An antibody Fv against an Acidobacteriota ACT domain-containing protein

A phenylalanine on one of the target's strands is the landmark of this site, with a tyrosine, a proline and several glutamates on the loops nearby. The target is an ACT domain-containing protein from an Acidobacteriota bacterium, and the sequence shown may be a single domain of it. Nothing here is measured: every structure and every effect on binding is a prediction.

Target sequence: MAIMKQITVFLENVPGRLATLCNTLEERGVNLQAMTTSETSEYGVVRMIVDDVDAATEALKQVELPFSIVDVLGVEFPDKPGALGKVTLQLANAGVNVDYAYITVASDSGNALGVFKVADPPKAEAILLSASSEDQ

Starting Fv: VH: EVQLLESGPGLVKPSQTLSLTCTVSGGSISRENFDWSWIRQHPGKGLEWIGYIDSDGKTNYNPSLKSRVAMSVDTSKNQFSLTLSSVTAADTAVYYCARAYRVLHAVDIWGQGTLVTVSS VL: DIQMTQSPSSLSASVGDRVTIACRASQSVEDMLNWYQQKPGKAPKLLIYAMDFRESGVPSRFSGSGSGTDFTLTISSVRPEDFATYFCQQTYSEPFTFGQGTKVDIK

HC and LC mark residues of the binder's heavy and light chains, numbered sequentially along each chain rather than by an antibody scheme. Each candidate is compared with the parent sequence, meaning the best design up to that point.

In the starting model, HC V103, HC L104, LC Y49, LC A50 and LC F53 surround target F10. CDR-H1 meets target Q62, V63 and E64, where a helix gives way to a loop. LC E30, M32 and Y92 face the target loop carrying S41, E42 and Y43.

1. The HC N33H variant shows reduced predicted binding to the target. In CDR-H1, the asparagine hydrogen-bonds to the backbone of target V63, whereas histidine rests against target L65 without that bond. HC R99 gains a salt bridge to target E64, but HC R31 no longer lies against E64 and HC L104 leaves target P66. A small amide probably fits this stretch of backbone better than a ring does. The swap is dropped.

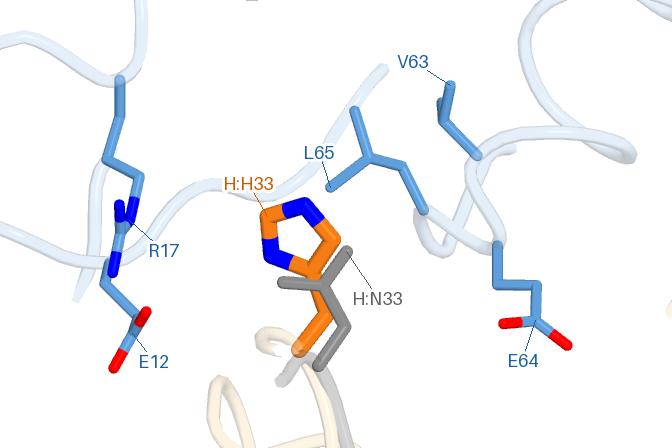
HC N33H near target V63, E64 and L65, with the old side chain in gray, the new one in orange and target residues in blue. Here and below, any dashes link polar atoms that lie close in one sampled model; the text follows the consensus of the predictions, so the two can differ.

2. Here is the call for LC R54L: predicted binding is about flat. This CDR-L2 arginine only grazes target S68, and leucine finds no lasting partner. With so little contact, the side chain and its charge seem to matter little. The parent sequence stays.

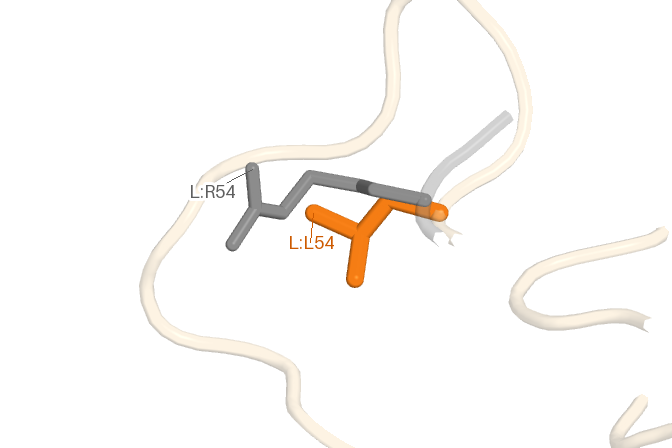
LC R54L, with no target residue close enough to be drawn.

3. LC Y49P on the binder: predicted binding is far down against the parent sequence. This framework tyrosine, just ahead of CDR-L2, lies against target F10 and hydrogen-bonds to the backbone of target F67. With proline, the complex cannot be modelled reliably, so its contacts are unknown. Proline removes the aromatic ring and restricts the backbone, and either change could unsettle the surface that receives F10. The swap is dropped.

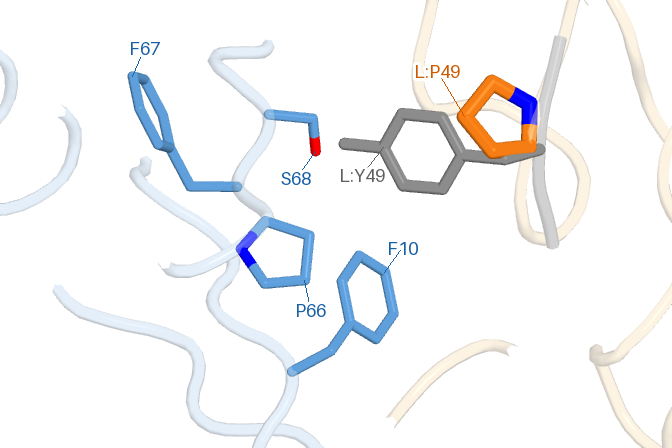
LC Y49P with target F10, P66, F67 and S68.

4. The HC L104V variant is predicted to bind the target less well. The CDR-H3 leucine touches target F10, Y43 and P66, and the valine version has no dependable placement on the target. Valine is also hydrophobic, but it is shorter and branches next to the backbone, so it may be unable to reach across those rings. Leucine stays.

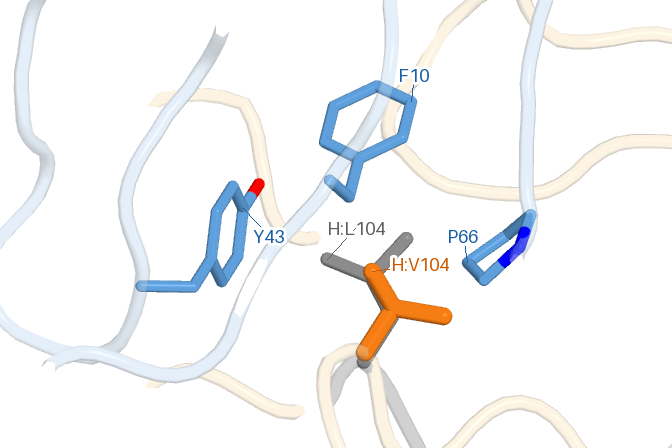
HC L104V with target F10, Y43 and P66.

5. For HC Y101W, the call is that predicted binding is up. Tyrosine at this CDR-H3 position touches only target P66, while tryptophan spreads across target E64, L65 and P66. The broader ring plausibly buries more of this loop, enough to outweigh HC L104 losing touch with P66. This candidate becomes the parent sequence.

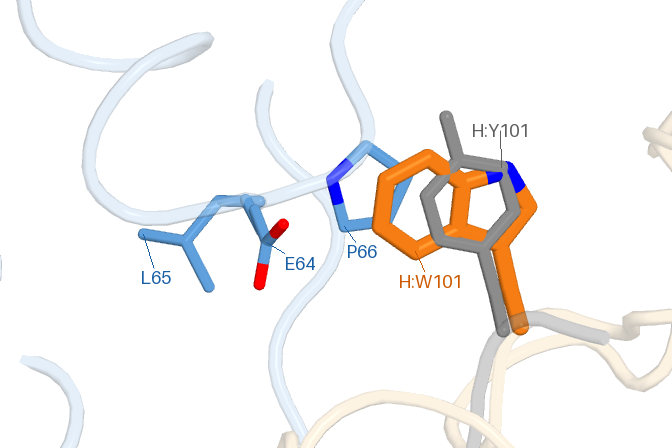
HC Y101W with target E64, L65 and P66.

6. HC V103I/LC Y92N on the binder: predicted binding falls far below the parent sequence. In CDR-H3, isoleucine keeps valine's contacts with target F10, L11 and E12 but loses P66. In CDR-L3, the tyrosine only brushes target S41 in this parent, and asparagine makes no consistent contact. Elsewhere, HC N33 loses its bond to the backbone of target V63, and the LC R54 backbone gains one to target S68. An extra carbon in a snug spot could shift the whole binder, but the loss cannot be assigned to either swap alone. Both are dropped.

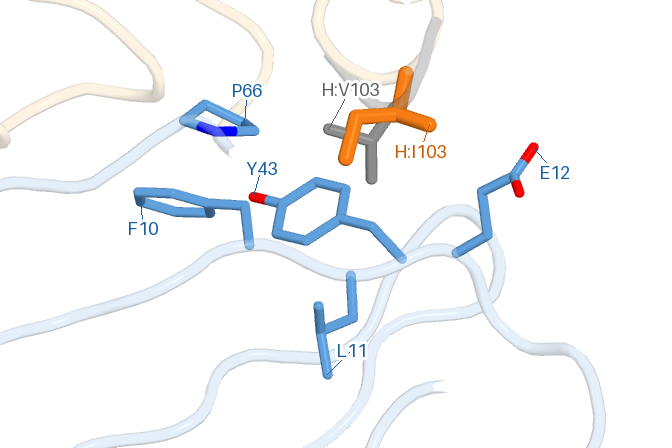
HC V103I with target F10, L11, E12, Y43 and P66.

7. The LC Y92K variant shows essentially unchanged predicted binding. Where tyrosine skims target S41, lysine hydrogen-bonds to it and lies along target E42, forming a salt bridge. HC L104 also regains target P66. The charges are complementary, but an exposed ion pair may only repay the cost of shedding water and fixing a flexible side chain. The swap is not kept.

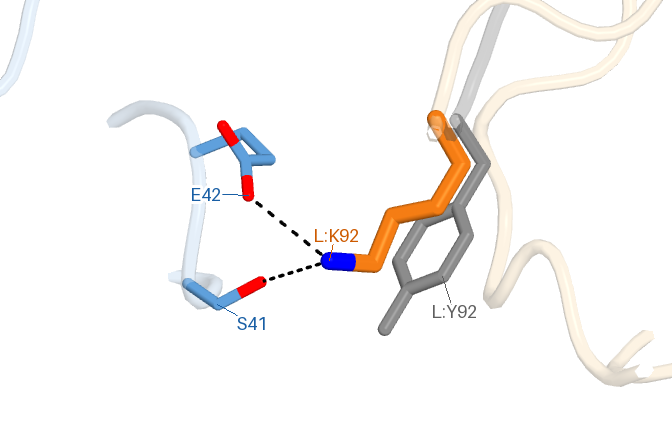
LC Y92K with target S41 and E42.

8. The call for HC R31G is that predicted binding stays about level. The CDR-H1 arginine lies against target E64 and forms a salt bridge with it, while glycine hardly reaches E64. Losing a whole side chain at so little cost suggests that this ion pair contributes little. The parent sequence keeps its arginine.

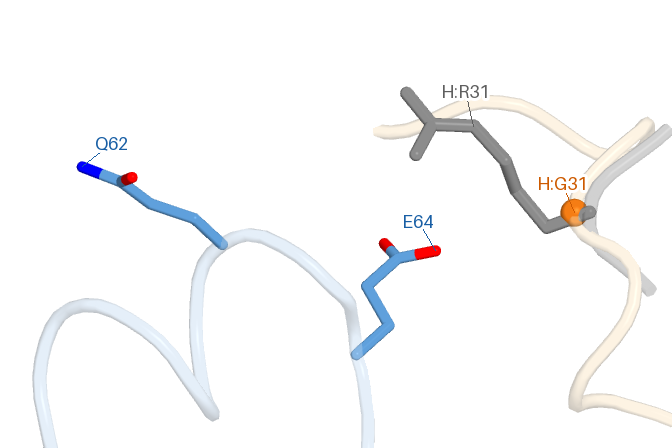
HC R31G with target Q62 and E64.

9. HC E32D/L104K on the binder: predicted binding is sharply down from the parent sequence. In CDR-H1, aspartate preserves the salt bridge that glutamate makes with target R17. Lysine at HC 104 still touches target F10 but gives up Y43. The rest of the interface shifts too: HC V103 leaves target L11, HC N33 loses its bond to the target V63 backbone, and HC R31 stops lying against target E64. New polar contacts from HC R31, HC R99 and LC R54 do not compensate. A charge placed among hydrophobic rings is the likelier cause, although neither swap is tested alone. Both are dropped.

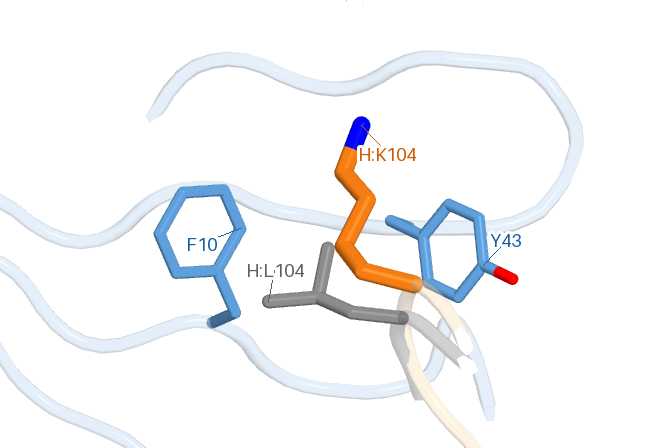
HC L104K with target F10 and Y43.

10. The HC R31G/L104Q variant shows greatly reduced predicted binding. In the parent sequence, HC R31 pairs with target E64 and HC L104 sits against target F10 and Y43. The variant's model is too uncertain to show what replaces those contacts. Since HC R31G alone is neutral on this same parent, suspicion falls on the glutamine or its combination with glycine. Together with the valine and lysine results, this suggests that HC 104 needs both leucine's reach and its nonpolar tip. Neither swap is kept.

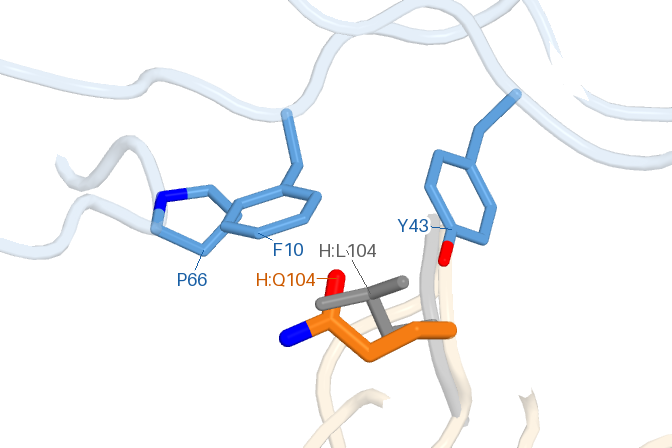
HC L104Q with target F10, Y43 and P66.

11. Here is the call for LC Y49F/F53Y: predicted binding is up. In effect, a hydroxyl moves from one ring to another. Phenylalanine at LC 49 stays against target F10 but cannot make tyrosine's bond to the target F67 backbone. Tyrosine at LC 53, in CDR-L2, keeps the contacts with target T8, F10 and S68, adds V70 and hydrogen-bonds to target R47. HC L104 regains target P66, and the LC R54 backbone bonds to target S68. Both rings still flank F10, and the hydroxyl may be more useful beside R47, though the credit belongs to the pair. Both swaps enter the parent sequence.

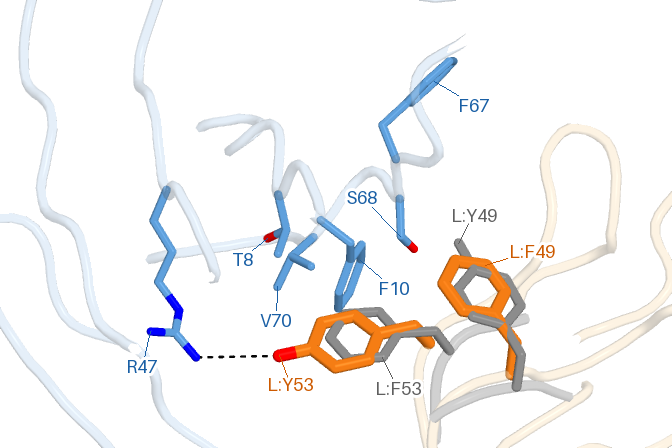
LC Y49F/F53Y with target T8, F10, R47, F67, S68 and V70.

12. LC R54L on the updated binder: predicted binding is about even with the parent sequence. This position now hydrogen-bonds to target S68 through its own backbone, which leucine does just as arginine does. That probably explains why the side chain again makes little difference. Arginine stays.

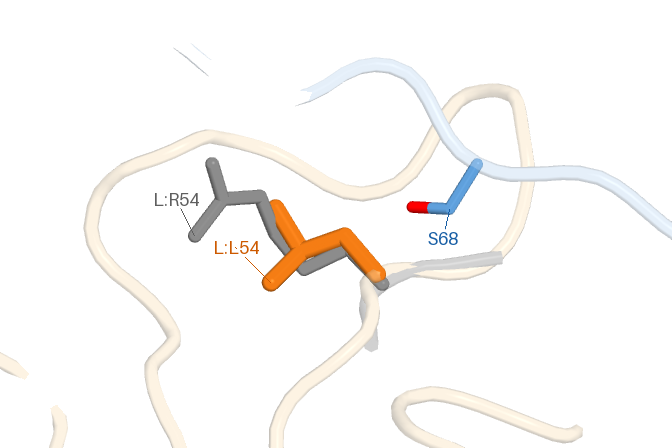
LC R54L with target S68.

13. The HC F34L variant shows improved predicted binding to the target. Both side chains rest against target E64, so the visible changes lie around them. HC R31 gains a hydrogen bond to the backbone of target Q62, and HC N33 settles against target E64 and L65 while losing a bond to the E64 backbone. HC W101 lets go of E64 and L65 but keeps target P66. The smaller leucine may let CDR-H1 sit closer, although this mix of gains and losses does not clearly explain the result. The swap joins the parent sequence.

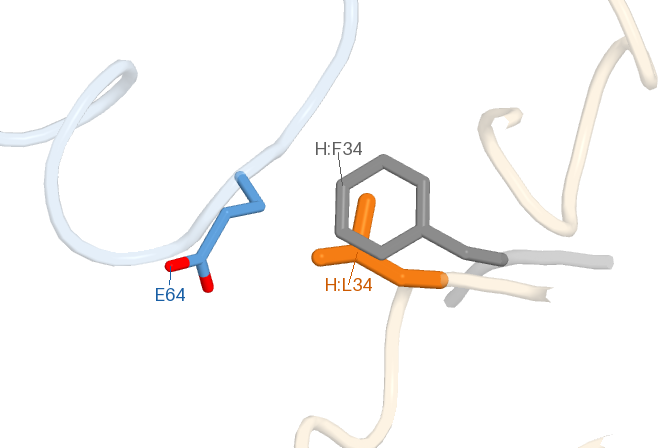
HC F34L with target E64.

14. For LC E55Q, the call is little change in predicted binding. Neither glutamate nor glutamine at this CDR-L2 position holds a contact with the target, so removing the charge has little to act on. Elsewhere, LC E30 comes close to the like-charged target E42, with no evident net penalty. The swap is not kept.

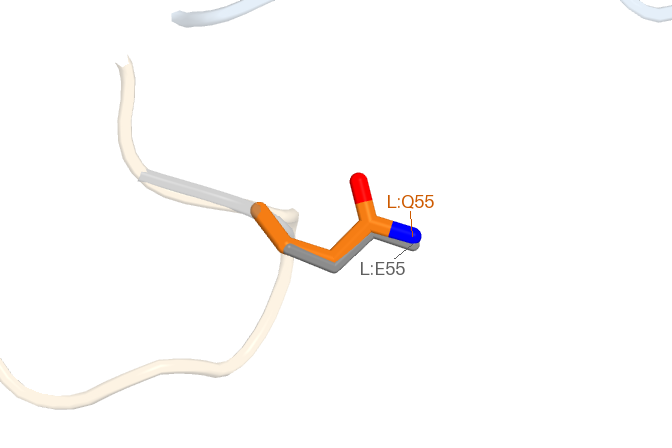
LC E55Q, with no target residue near enough to be shown.

15. LC Y92K on the current binder: predicted binding is flat relative to the parent sequence. Here the tyrosine lies against target E42, and lysine keeps that contact while adding a salt bridge. As before, pairing with this loop glutamate seems to bring no net benefit. Tyrosine stays.

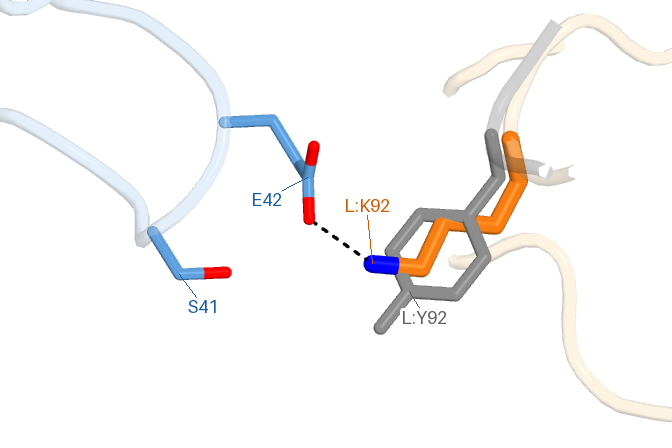
LC Y92K beside target S41 and E42.

The best design overall is candidate 13, which carries HC F34L/Y101W and LC Y49F/F53Y. Its predicted binding is far better than that of the starting Fv, and its interface is modelled with confidence.

Final Fv: VH: EVQLLESGPGLVKPSQTLSLTCTVSGGSISRENLDWSWIRQHPGKGLEWIGYIDSDGKTNYNPSLKSRVAMSVDTSKNQFSLTLSSVTAADTAVYYCARAWRVLHAVDIWGQGTLVTVSS VL: DIQMTQSPSSLSASVGDRVTIACRASQSVEDMLNWYQQKPGKAPKLLIFAMDYRESGVPSRFSGSGSGTDFTLTISSVRPEDFATYFCQQTYSEPFTFGQGTKVDIK

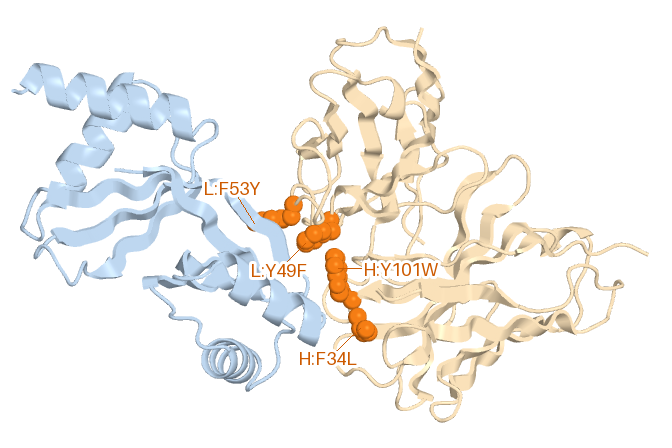
The whole final complex, with the target in pale blue, the binder in pale orange and the side chains that differ from the start as orange spheres.

For this target, the predictions favor a close-fitting nonpolar surround for target F10 and its neighbors Y43 and P66. That means leucine at HC 104, valine at HC 103 (where isoleucine is tried only in a pair) and aromatic rings at LC 49 and LC 53. The preferred combination is phenylalanine at LC 49 with tyrosine at LC 53, whose hydroxyl reaches target R47. Along target V63 to P66, they favor tryptophan at HC 101, leucine at HC 34 and asparagine at HC 33 for its bond to the target backbone.

They count against proline at LC 49, histidine at HC 33, and a shorter, polar or charged side chain at HC 104, with the polar and charged cases resting on double swaps. Salt bridges from HC 31 to target E64 and from LC 92 to target E42 make little predicted difference, as do the swaps tried at LC 54 and LC 55. The modelled gains come from adjusting the size and shape of uncharged side chains around target F10 and the E64 to P66 loop.